The target was the uncharacterized 11.0 kDa protein in the thcB-thcC intergenic region of Rhodococcus erythropolis.

Target sequence: MYRVTIVYNHPADPAAFDEHYSSKHVPLVQQIPSVKRFAAGKCDSLDGNPPSAYALAQLYFESKAEAGQAFASPEGQNAAADVANFASGGVTMLFTDEETVLP

Starting minibinder: GMTPEELARELRRQIAEVRRAHRQSDRAHAAMIAQFEAGDDEADRQIAGFLRFQRPHLSRAFARRRRDLERRLREAEQ

Every verdict on binding here, like every structure, came from computation and not from experiment.

The first variant swapped Phe53 to Val and Leu58 to Met, both in the binder's second helix. Phe53 had rested against the target's Gln77, Ala80 and Ala81, and Leu58 against its Val83, Ala84 and Val91. The pair came out slightly behind in the prediction, so the starting design remained the template for further swaps. Val53 only grazed target Gln77, while Met58 kept Val83 and Ala84 but missed Val91. Valine was probably too short to cover the target helix, though either swap could have contributed.

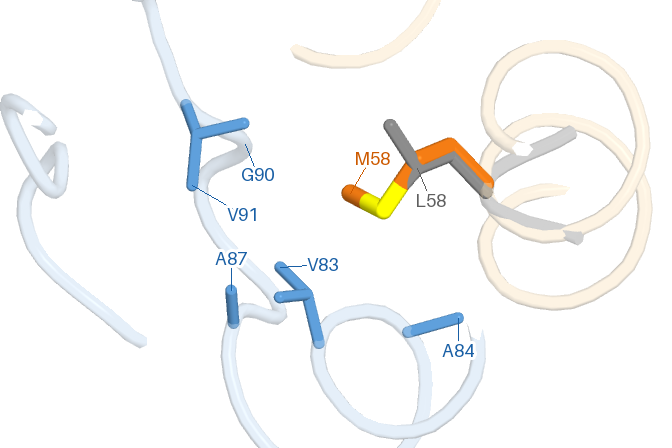
Leu58 to Met, with the old side chain in gray, the new one in orange, and target Val83, Ala84, Ala87, Gly90 and Val91 in blue. The close-ups each come from a single predicted structure, whose polar contacts are dashed; the text follows the consensus of the predictions, so the two can differ.

Next, Leu58 to Met was paired with Ala31 to Glu, at a first-helix position with no lasting target contact. The modelled interface improved, and this became the template. Glu31 made no steady contact either, and Met58 again lay against target Val83 and Ala84. Flexible methionine may have settled there more easily than leucine, but no new contact explained the gain, and the swaps were not tested separately.

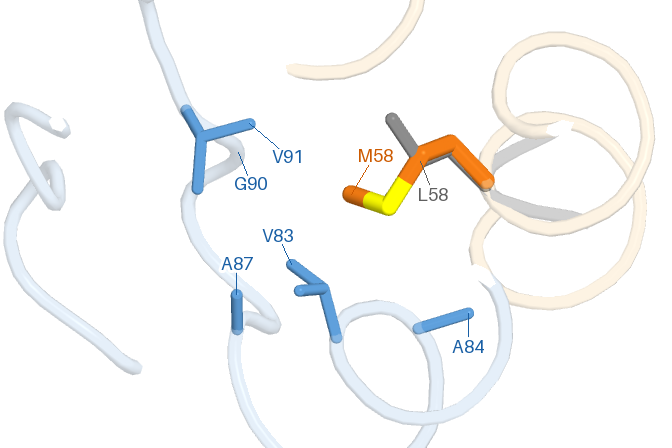
Leu58 to Met beside target Val83, Ala84 and Val91.

Phe53 to Val was then tried alone, removing the ring that covered target Gln77, Ala80 and Ala81. It was computed to be unfavorable. Val53 had no stable hold on the target, and binder Gln46 and Gln54 lost their packing against target Gln69 and Ala80, respectively. Alanines leave a low, nonpolar patch on a helix, which a broad ring probably covered better than valine could.

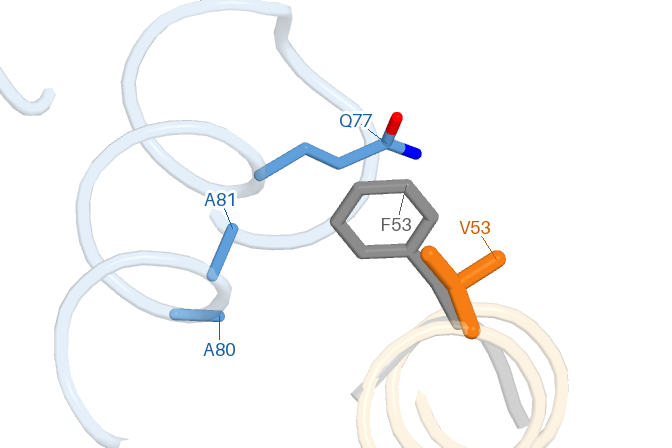
Phe53 to Val opposite target Gln77, Ala80 and Ala81.

Another variant combined Gln46 to Asp with Met58 to Leu. In the second helix, Gln46 had lain along target Gly68, Gln69 and Ala72 and hydrogen-bonded to the Gln69 backbone, while Met58 had touched target Val83 and Ala84. This one came out behind in the prediction. Leu58 kept methionine's partners, but Asp46 reached only Gly68. Aspartate is shorter and lacks glutamine's amide donor, so the lost bond and packing were a plausible cause, although leucine may have shared the blame.

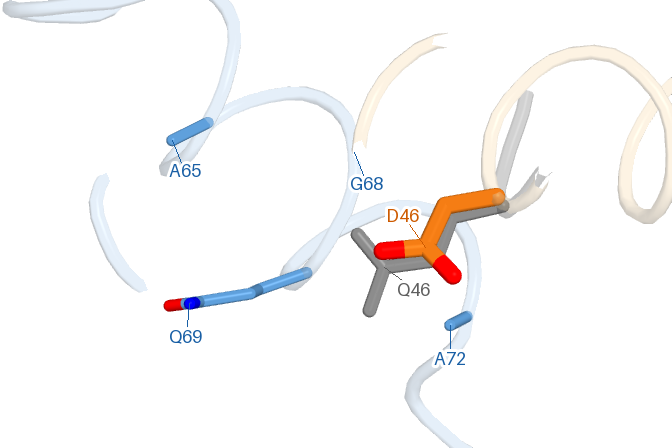
Gln46 to Asp near target Gly68, Gln69 and Ala72.

Ser25 to Asp came together with Phe53 to Val. Ser25, in the first helix, had just brushed target Gly90, whereas Phe53 had covered target Gln77, Ala80 and Ala81. The prediction was about level, and the template stayed. Asp25 packed against Gly90 and hydrogen-bonded to the backbone of target Val91, while Val53 touched only Gln77. Since the valine swap alone had been unfavorable on this template, Asp25 appeared to compensate, probably by accepting a bond from a backbone NH.

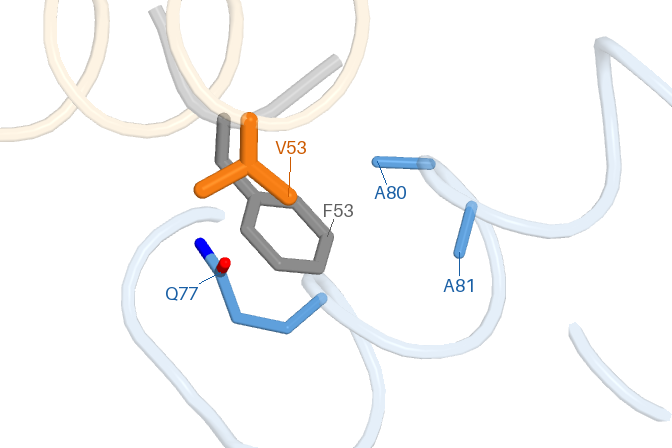
Phe53 to Val with target Gln77, Ala80 and Ala81.

Met58 to Phe put a ring where the binder's methionine had met target Val83 and Ala84. The modelled interface deteriorated. Phe58 kept those partners and added target Ala87 and Val91, but binder Phe53 lost target Ala80. The rigid ring may have shifted the neighboring packing, a reminder that touching more residues need not mean fitting better.

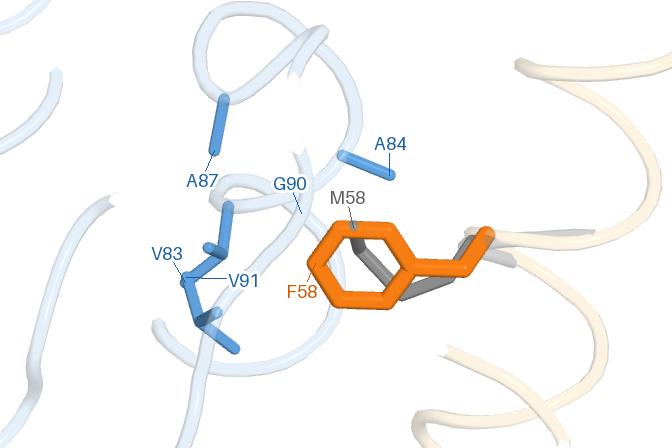
Met58 to Phe among target Val83, Ala84, Ala87 and Val91.

Gln46 to Gly removed the side chain that ran along target Gly68, Gln69 and Ala72. On its own, this swap was computed to be unfavorable. Gly46 only skimmed target Gly68, Phe71 and Ala72, the bond to the Gln69 backbone vanished, and binder Phe53 slipped off target Ala80. Those losses probably mattered on this template, and glycine's weak preference for helices may have added to them.

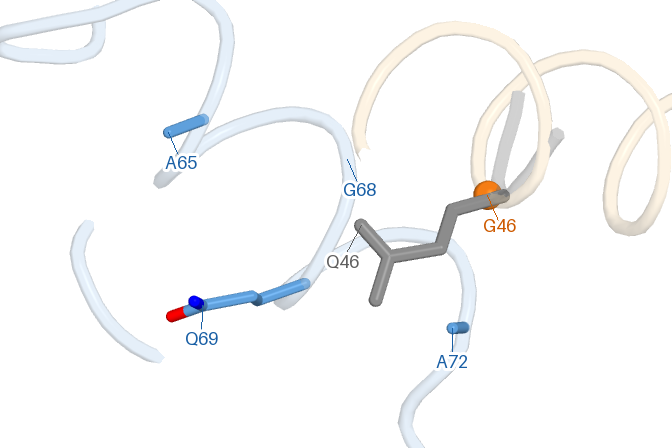
Gln46 to Gly facing target Gly68, Gln69 and Ala72.

Met32 to Pro changed a first-helix residue that, in the template, leaned on target Met93. The variant came out ahead in the prediction and became the new template. Pro32 had no persistent target contact, but binder Leu51 now met target Phe95, and binder Phe62 met target Gly90. Proline usually disrupts or bends a helix, so the benefit may have come indirectly, through a small change in how the binder sat.

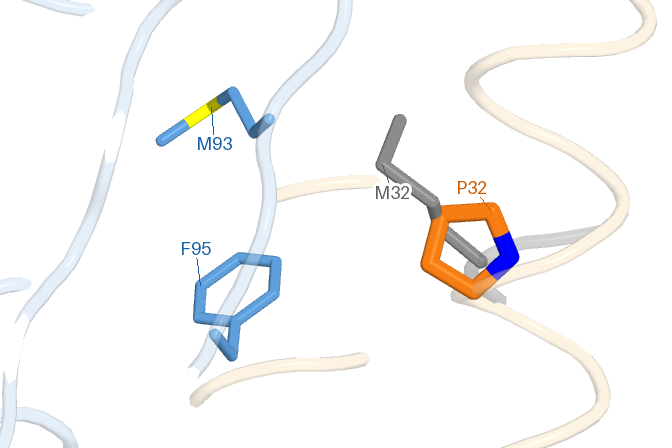
Met32 to Pro near target Met93 and Phe95.

The following variant carried Asp41 to Glu, Gln46 to Gly and Phe53 to Val. Asp41, in the binder's loop, had formed a salt bridge with target Lys64, while Gln46 and Phe53 had covered the target around Ala72 and Ala80. The modelled interface held about steady, and the swaps were not kept. Glu41 retained the bridge and also packed against Lys64, Gly46 made only glancing contacts, and Val53 touched target Gln77. Binder Ile47 gained target Tyr2 and Phe71, and binder Phe50 gained target Gly76. That added packing may have offset the smaller side chains.

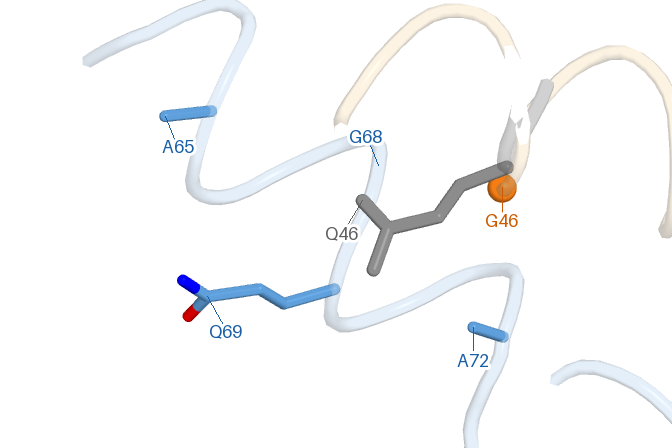
Gln46 to Gly alongside target Ala65, Gly68, Gln69 and Ala72.

Ser25 to Leu placed a larger, nonpolar side chain where serine had brushed target Gly90. The prediction hardly moved, leaving the template in place. Leu25 merely grazed target Gly90 and Val91, and elsewhere binder Asp41 lost its bridge to target Lys64. A leucine side chain cannot hydrogen-bond to backbone, which may be why its bulk brought no benefit.

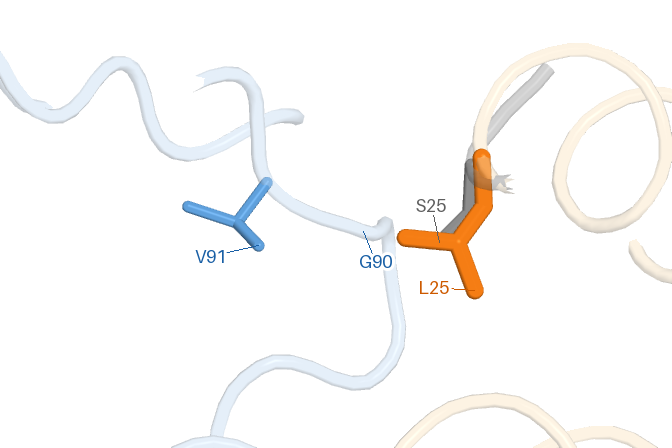
Ser25 to Leu next to target Gly90 and Val91.

Ser25 to Asp was then combined with Arg45 to Leu and Pro56 to Ala. Ser25 had only its light touch on target Gly90, and the other two, both in the second helix, had no steady target partners. This variant came out slightly ahead in the prediction, and all three swaps entered the template. Asp25 again packed against Gly90 and bonded to the backbone of target Val91, while Leu45 and Ala56 stayed out of the interface. The binder gave up the Asp41 bridge to target Lys64 and the Gln54 bond to the target Ala80 backbone. The new bond, or a more regular helix without Pro56, could have outweighed those losses, but no swap could be credited alone.

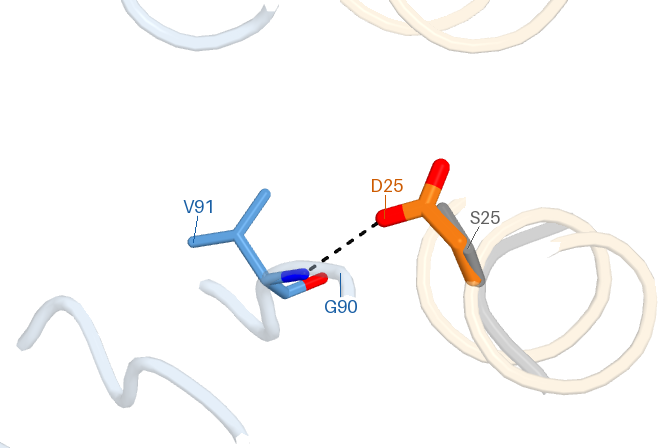
Ser25 to Asp next to target Gly90 and Val91.

Met58 to Thr shortened a side chain that now touched target Val83, Ala84 and Gly90. It was computed to be roughly neutral and was not adopted. Thr58 kept only Ala84, but binder Gln54 reached Val83, and binder Gln24 formed hydrogen bonds with target Asn9 and Thr92. Those gains may have made up for the lost packing.

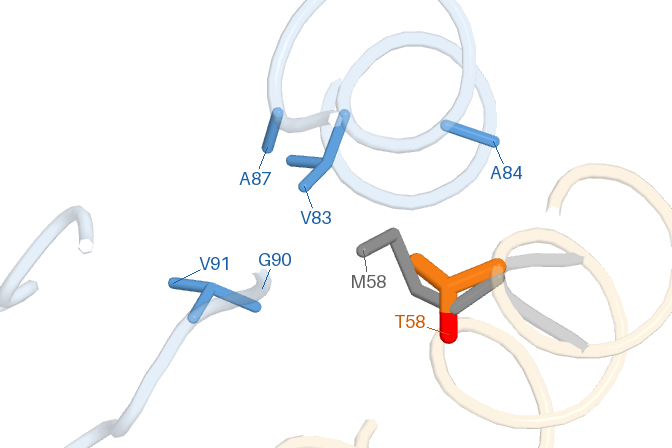
Met58 to Thr beside target Val83, Ala84 and Gly90.

Ala28 to Leu, His29 to Met and Met58 to Leu were tested together. In the first helix, Ala28 had sat against target Thr92 and His29 had grazed target Val91, while Met58 had covered target Val83, Ala84 and Gly90. The modelled interface deteriorated. Leu28 and Met29 both pressed on Thr92, and Leu58 lost Gly90. Crowding at the target strand or a poorer fit of Leu58 might have been responsible, but the contacts did not settle which.

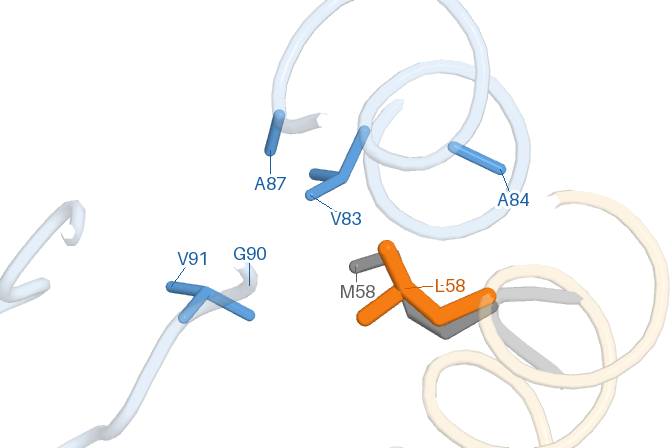
Met58 to Leu with target Val83, Ala84 and Gly90.

Another variant swapped Gln46 to Tyr, Phe50 to Ile and Leu51 to Met along the second helix. Gln46 had touched target Gly68 and Ala72 and bonded to the Gln69 backbone. Phe50 had nestled among target Phe71, Gly76, Ala80 and Met93, with Leu51 on target Met93 and Phe95. The result was about even in the prediction, so the template stood. Tyr46 traded the hydrogen bond for packing on Gln69, Ile50 touched target Phe71, Gln77 and Ala80, and Met51 kept only Phe95. Binder Ile47 gained Phe71 and binder Gln54 recovered its bond to the Ala80 backbone, which perhaps balanced the losses.

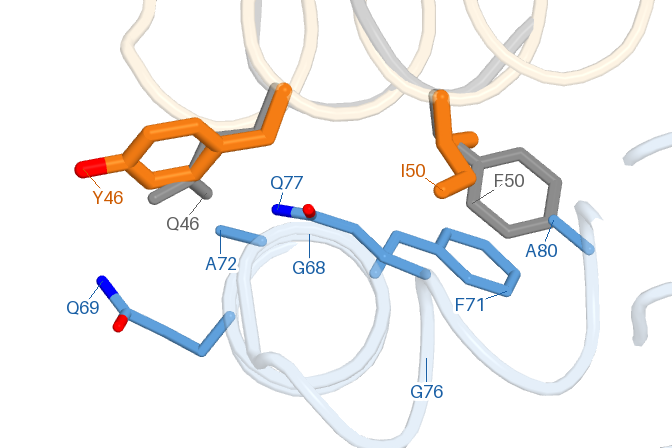
Phe50 to Ile and Gln46 to Tyr against target Gly68, Gln69, Phe71, Ala72 and Ala80.

Gln46 to Gly was also tried with Arg52 to Lys and Arg60 to Ala. Gln46 had held target Gly68, Ala72 and the Gln69 backbone, while neither second-helix arginine had a lasting target contact. The modelled interface neither improved nor deteriorated appreciably, and the template was retained. Gly46 made only faint contacts, and Lys52 and Ala60 stayed uninvolved. Binder Ile47, Gln54 and Arg65 picked up target Phe71, Val83 and Ser88, respectively. Ile47 had also reached Phe71 in the other neutral Gly46 variant, suggesting that nearby packing could stand in for the glutamine.

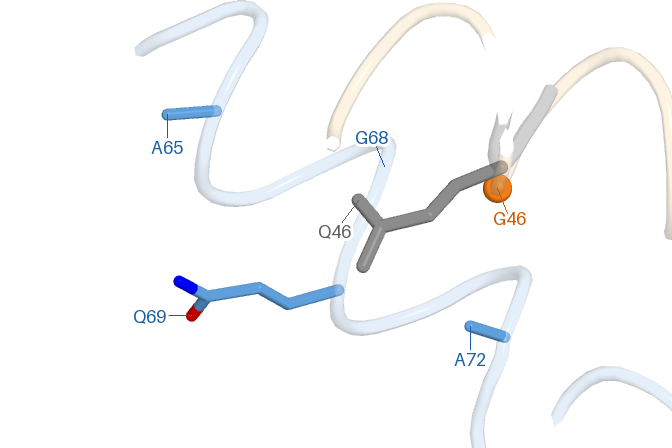
Gln46 to Gly across from target Gly68, Gln69 and Ala72.

The best design overall carried Ser25 to Asp, Ala31 to Glu, Met32 to Pro, Arg45 to Leu, Pro56 to Ala and Leu58 to Met. It came out far ahead of the start in the prediction, with a confidently modelled interface.

Final sequence: GMTPEELARELRRQIAEVRRAHRQDDRAHAEPIAQFEAGDDEADLQIAGFLRFQRAHMSRAFARRRRDLERRLREAEQ

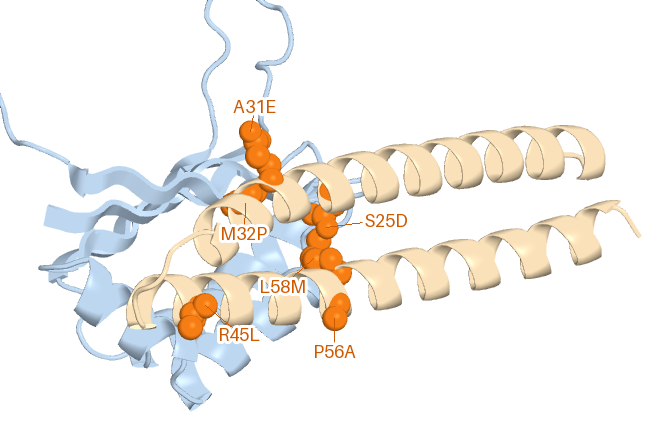
The whole final complex, with the target in pale blue, the binder in pale orange and side chains that differ from the start as orange spheres.

Taken together, the predictions favored a largely nonpolar binder face with a few polar anchors. Binder Phe36, Ile47, Phe50 and Leu51 covered the target's Phe71, Met93 and Phe95 patch, and binder Asp44 paired with target Lys64, although none of these was varied alone. The better-supported preferences in the binder were an aromatic ring at 53 over target Ala80 and Ala81, glutamine at 46 reaching the target Gln69 backbone, and aspartate at 25 bonding to the target Val91 backbone. Flexible methionine suited position 58, with threonine tolerated, and proline at 32 helped, apparently indirectly.

The predictions argued against phenylalanine at 58 and against valine at 53 or glycine at 46 as lone swaps, the latter two breaking even only alongside other changes. Aspartate at 46, a return to leucine at 58, and leucine at 28 with methionine at 29 also looked worth avoiding, though each was computed to be unfavorable only in combination.